Designing a nanobody against nucleoid-associated protein EG19_04065

The target is nucleoid-associated protein EG19_04065 from Thermoanaerobaculum, or possibly one domain of it. The site is a largely helical surface with neighbouring loops and strands.

Target sequence: MKIQELLRQAQKAQESLQQQLSQLEVEGRAGGGLVVVRLNGLKELKGVSFEPSALTEADAELLAEMVKVAWEEAAREADAKAKGLLASMGLPGGLF

Starting nanobody: EVQLVESGGGLVQAGGSLRLSCVASGITLENRVLAWYRQPPGNERDWVATIFGRLLLYADSVKGRFTVSRDNAKNTLYLQMNSLEPEDTATYYCWDLRLRIWGQGTLVTVSS

A model of the two together, with the target as the first chain:
Amino acid sequence: MKIQELLRQAQKAQESLQQQLSQLEVEGRAGGGLVVVRLNGLKELKGVSFEPSALTEADAELLAEMVKVAWEEAAREADAKAKGLLASMGLPGGLF
Amino acid sequence: EVQLVESGGGLVQAGGSLRLSCVASGITLENRVLAWYRQPPGNERDWVATIFGRLLLYADSVKGRFTVSRDNAKNTLYLQMNSLEPEDTATYYCWDLRLRIWGQGTLVTVSS
């Protein structure tokens, strides 16, 4: 395999990985659902949802902490999905 | 030092009941987001129930069977478990969201 073709194949694989990760969605939850954060596989924020009753019970500091907790869980899930995807792309048997 | 100490686990037959306790020291439990989690043997820790003020949330698998409550005078969180099933076998942990701390856990074994 020519070196130029190996480099081109690596670039296509990287682009495919980023495309697939951008299409994956993951969720993190604080307190079982008081706050829910959604990210994609690249950890880009897709949304934040609040249990309506939590908004009347929590002060701003607690709400911010719940968002942080939910985000961290979503990020761990994104990492897990990314690791699984990388493994599926790095098949035994060498380089392309 | 902040500690959460779970107790009340044990062996119970299917259909039976147990009440778990989580006693806190170093903090007061009032006005906190508190939860129960459980870890079945060989599995990941799963969310069970949350209490925050008057707000109570339950996992679908335990709704109608489990009740979370708090006694502020005793600084204790409770989980009342009724109609227990073998699938409820797990180590149960209490959790404080703000401090992100766990207790040591209490084992519940439900035999058929």

Numbering is sequential along each chain, without an antibody scheme. All structures and effects described here are computed predictions, untested by experiment. Mutations always belong to the binder, and each design is built on and compared with the current lead. At first that is the starting nanobody, which cannot be reliably placed on the target.

1. Q: What does Gly53Ser + Leu97Gly + Arg100Glu do to the starting nanobody?

A: It ranks worse, so the start remains the current lead. Serine adds a hydroxyl to CDR2, while CDR3 loses a hydrophobic side chain and has a charge reversed. Neither design has a dependable binding mode, so contacts cannot explain the result.

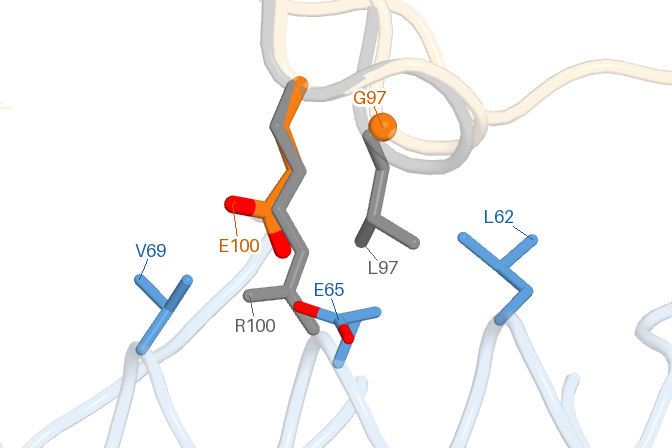
Arg100Glu and Leu97Gly near target Leu62, Glu65 and Val69, with the binders superimposed, old side chains gray, new ones orange and target residues blue. These views use one predicted model apiece and draw its polar contacts as dashes; a bond that most other predictions lack is treated as absent in the text.

2. Q: How does Gly53Lys in CDR2 fare?

A: Predicted affinity rises sharply, and this becomes the current lead. A defined binding mode appears, with the new lysine lying against target Glu57 and hydrogen bonding to its backbone. A long, positive side chain plausibly anchors the loop at this acidic spot.

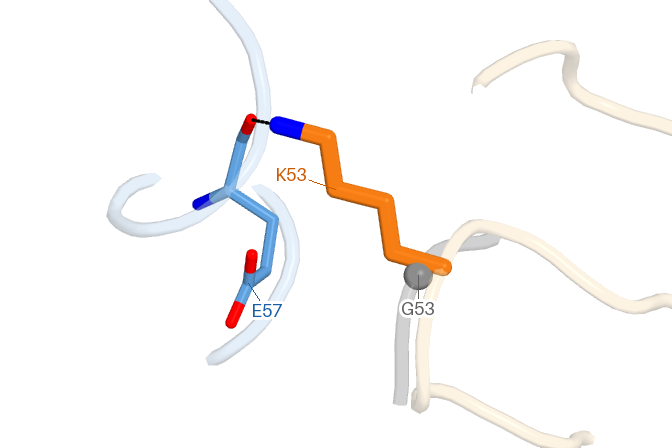
Gly53Lys with target Glu57.

3. Q: What follows from Val33Leu + Leu57Lys + Arg98Gly?

A: The modelled interface improves, and all three mutations are carried forward. In CDR1, residue 33 trades target Leu34 and Leu62 for Met66. In CDR2, Leu57 rested on target Gly33 and Leu34; the lysine meets Gly32 and Leu34 and adds a salt bridge to Glu51. In CDR3, Gly98 gives up a salt bridge to target Glu61 and only grazes Glu65. Binder Trp95 and Leu97 also gain contact with target Val69 and Glu65, respectively. The new charge pair may help, but no mutation can be credited alone.

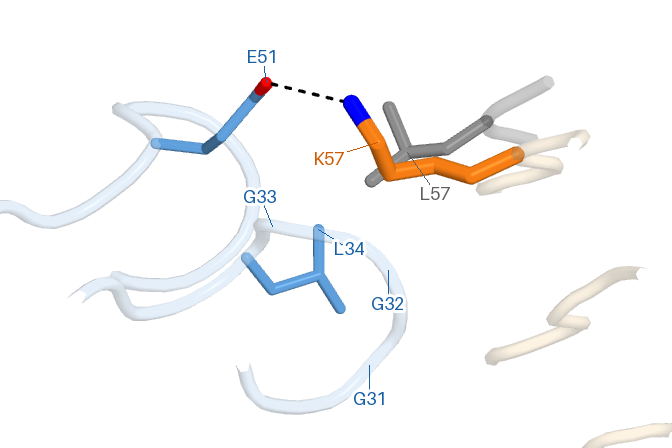
Leu57Lys with target Gly32, Gly33, Leu34 and Glu51.

4. Q: What is the effect of Thr28Ile in CDR1?

A: It is predicted to be tolerated, ranking about level with the current lead, and is not kept. Neither side chain touches the target consistently, which probably explains the indifference.

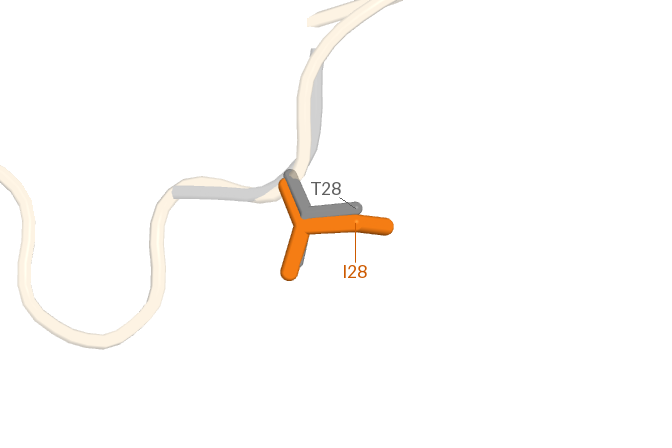
Thr28Ile, with no target residue close enough to draw.

5. Q: Where does Phe52Tyr + Leu55Pro take the design?

A: This CDR2 pair is expected to reduce affinity and is dropped. Phe52 sits against target Glu57, Ala58 and Leu62, whereas tyrosine misses Ala58. Proline loses the leucine's contacts with target Ser53 and Glu57. Binder Lys53 also lets go of Glu57, salt bridge included, although binder Leu56 moves in. Proline's constrained backbone may reshape the loop, but the tyrosine could share the blame.

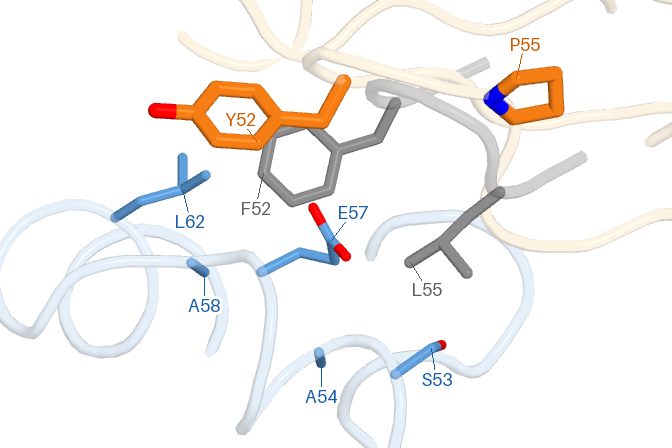
Phe52Tyr and Leu55Pro with target Ser53, Glu57, Ala58 and Leu62.

6. Q: What happens with Arg100His in CDR3?

A: Predicted affinity falls, so arginine stays. Despite the like charge of nearby target Lys68, Arg100 forms salt bridges with Glu65 and Glu72 and leans on Val69. Histidine only touches and hydrogen bonds to Glu65. Shorter and mostly neutral, it seems unable to span the glutamates.

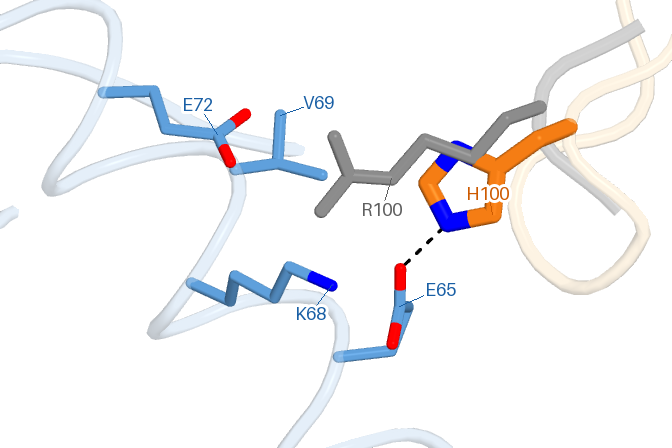
Arg100His with target Glu65, Lys68, Val69 and Glu72.

7. Q: How does Arg54Met + Leu97Ala + Arg100Pro compare?

A: It ranks far worse and is discarded. In the current lead, binder Arg54 pairs with target Glu57, Leu97 nestles against Glu65, Met66 and Val69, and Arg100 bridges Glu65 and Glu72. The variant cannot be placed reliably. Removing positive charge and hydrophobic bulk together may be too much, though the individual costs are unknown.

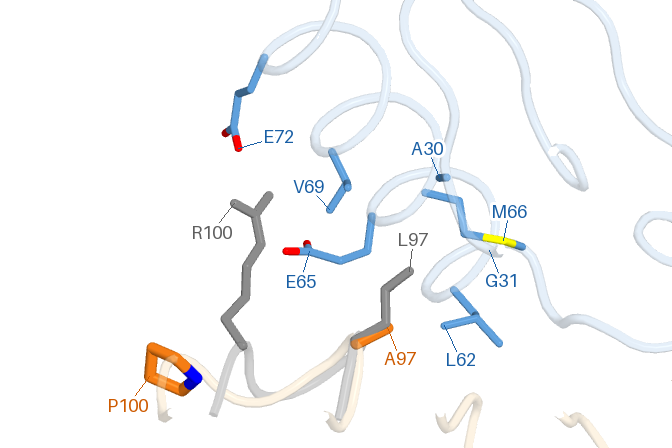
Leu97Ala and Arg100Pro overlaid on the earlier pose, with target Glu65, Met66, Val69 and Glu72.

8. Q: And Leu55Arg in CDR2?

A: It is predicted to be severely damaging, so leucine stays. Leu55 fits against target Ser53 and Glu57, but with arginine no clear binding mode remains. Even beside a glutamate, this position appears to need compact nonpolar packing more than another positive charge.

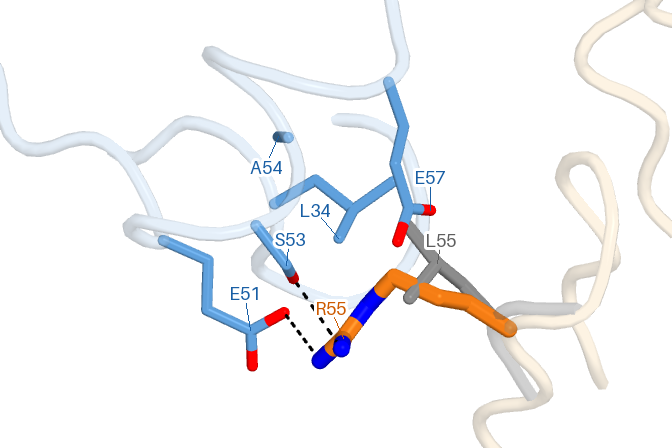
Leu55Arg with target Ser53, Ala54 and Glu57.

9. Q: What comes of Lys57Thr + Arg100Tyr?

A: The modelled interface deteriorates badly, and neither mutation is kept. Binder Lys57 paired with target Glu51, and Arg100 with Glu65 and Glu72. Their neutral replacements cannot form salt bridges, a likely reason why the binder's placement becomes uncertain.

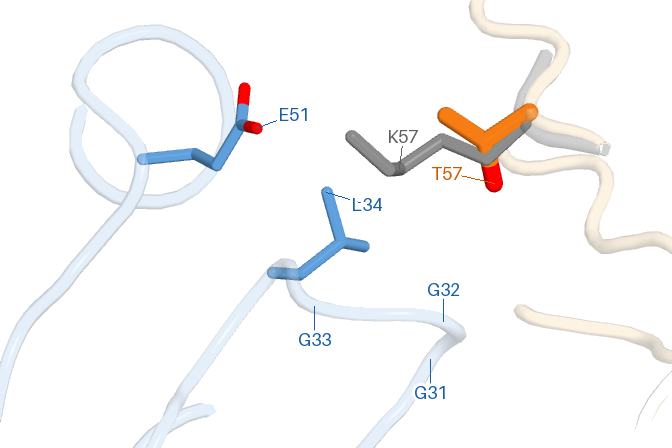
Lys57Thr overlaid on the earlier pose, with target Gly32, Leu34 and Glu51.

10. Q: What does Lys57Ala + Gly98Lys bring?

A: Predicted affinity falls steeply, leaving the current lead in place. Alanine loses target Gly32, Leu34 and Glu51, and merely brushes Gly31. Binder Lys98 forms a salt bridge with target Glu61, as the original arginine did. That bridge apparently cannot offset the loss at position 57, although the two mutations are not separated here.

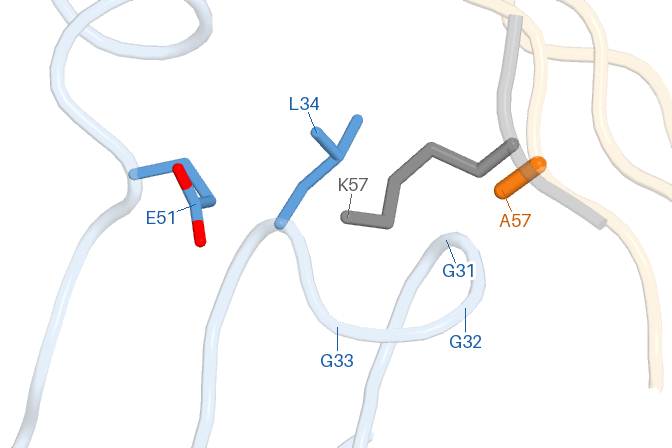
Lys57Ala with target Gly31, Gly32, Leu34 and Glu51.

11. Q: How does Lys57Tyr alone perform?

A: It is expected to reduce affinity greatly and is set aside. The lysine's contacts with target Gly32, Leu34 and Glu51 give way to an unresolved binding mode. Together with the threonine and alanine variants, this suggests that the current lead relies on a flexible, positive side chain reaching Glu51.

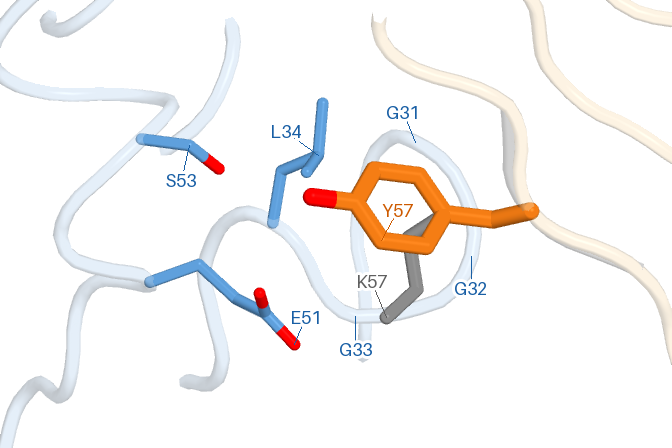
Lys57Tyr overlaid on the earlier pose, with target Gly32, Leu34 and Glu51.

12. Q: What about Thr50Glu in CDR2?

A: The design ranks much worse, so threonine stays. Thr50 touches target Gly31 and hydrogen bonds to its backbone. Glutamate instead meets target Leu62, and the binder shifts, pulling its Leu55, Lys57 and Trp95 off target Glu57, Leu34 and Val69, respectively. A longer, negative side chain probably fits poorly against this glycine loop on an acidic surface.

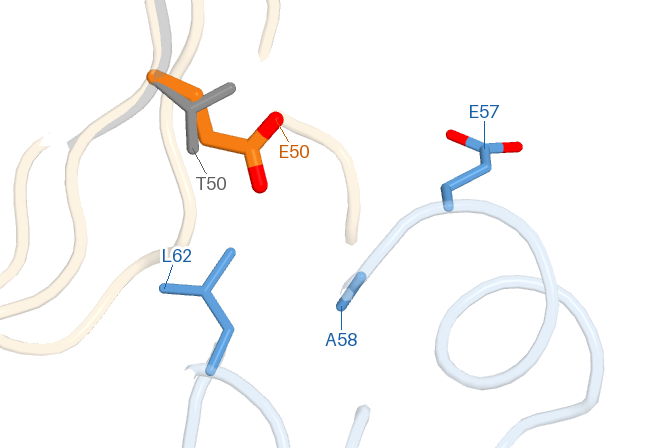
Thr50Glu, with the binders superimposed, and target Glu57, Ala58 and Leu62.

13. Q: What results from Arg54Thr + Leu55Ile in CDR2?

A: The pair is predicted to be advantageous and becomes the current lead. Thr54 gives up the arginine's salt bridge to target Glu57 and makes no lasting contact, while Ile55 keeps the leucine's place against Ser53 and Glu57. Binder Trp47 loses target Gly31, and binder Lys57 loses Leu34. These contacts do not explain the gain, but the Arg54 bridge appears dispensable.

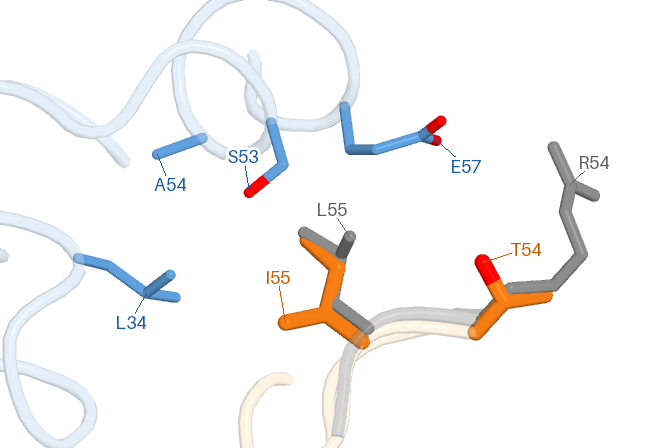
Arg54Thr and Leu55Ile with target Ser53, Ala54 and Glu57.

14. Q: How is Ile55Val + Arg100Leu received?

A: Predicted affinity drops heavily, and both mutations are rejected. Valine shortens the side chain that met target Ser53 and Glu57, leucine removes the charge that engaged Glu65 and Glu72, and no reliable placement emerges. Losing Arg100 is a plausible cause, given design 6, but valine may contribute.

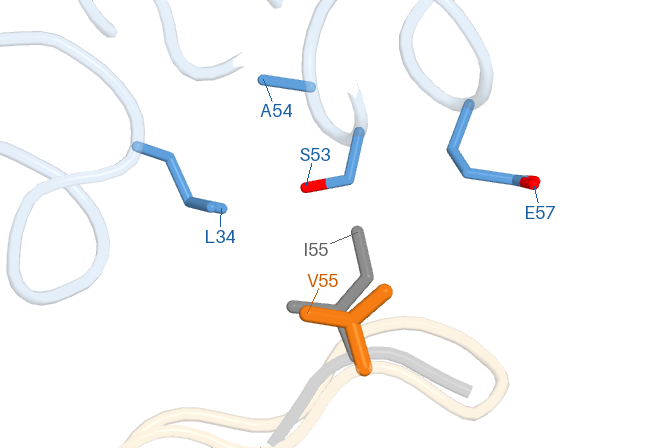
Ile55Val overlaid on the earlier pose, with target Ser53, Ala54 and Glu57.

15. Q: What does the reversion Lys53Gly do?

A: It ranks worse, so lysine is retained. The packing, backbone hydrogen bond and salt bridge with target Glu57 all disappear, and the binder sits differently. This agrees with design 2 and supports an anchoring role for binder Lys53.

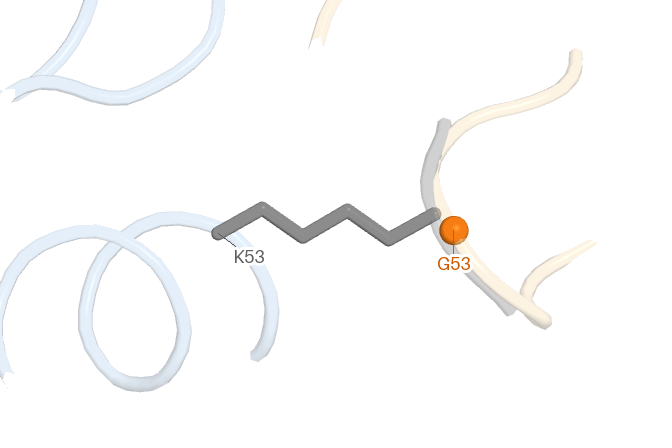
Lys53Gly, with the binders superimposed and no target residue close enough to draw.

16. Q: Where does Leu33Val + Phe52Tyr leave the interface?

A: The modelled interface deteriorates markedly, and the pair is not adopted. Valine keeps target Leu62 but exchanges Met66 for Leu34. Tyrosine retains the phenylalanine's contacts, adding target Leu34 and hydrogen bonds to the backbone of Glu57 and Ala58. However, binder Trp95 and Arg100 both leave target Val69. The gains around CDR2 may come at the expense of CDR3, though neither mutation is isolated.

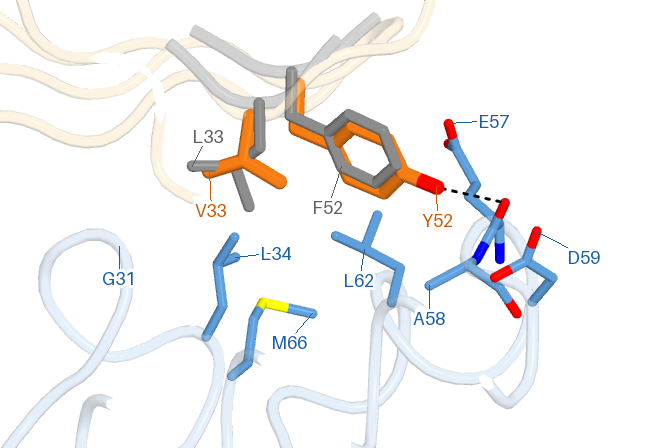
Leu33Val and Phe52Tyr with target Leu34, Glu57, Ala58, Leu62 and Met66.

The best overall is design 13, carrying Val33Leu + Gly53Lys + Arg54Thr + Leu55Ile + Leu57Lys + Arg98Gly. It ranks far better than the start, and its interface is predicted with moderate confidence.

Final nanobody: EVQLVESGGGLVQAGGSLRLSCVASGITLENRLLAWYRQPPGNERDWVATIFKTILKYADSVKGRFTVSRDNAKNTLYLQMNSLEPEDTATYYCWDLGLRIWGQGTLVTVSS

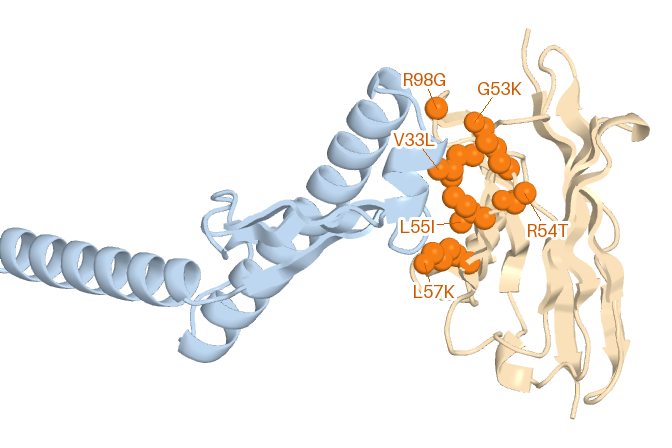
The final complex, with the target pale blue, the binder pale orange and side chains that differ from the start as orange spheres.

What does this target want from a binder? The predictions favor long, positive side chains placed at particular glutamates: binder Lys53 at target Glu57, binder Lys57 at Glu51, and binder Arg100 at Glu65 and Glu72. Around these they favor nonpolar packing, with binder Leu33, Phe52, Trp95 and Leu97 covering target Leu62, Met66 and Val69, and binder Ile55 against target Ser53 and Glu57. The target's glycine loop is met by the small, hydrogen-bonding binder Thr50 at Gly31 and by framework Trp47 at Gly32.

The predictions argue against neutralizing binder positions 53, 57 or 100, and against glutamate at 50 or arginine at 55. Proline at 55 and tyrosine at 52 also look unpromising, though both appear only in combinations. Salt bridges from binder positions 54 and 98 seem unnecessary, so where a charge sits appears to matter more than how much charge the binder carries.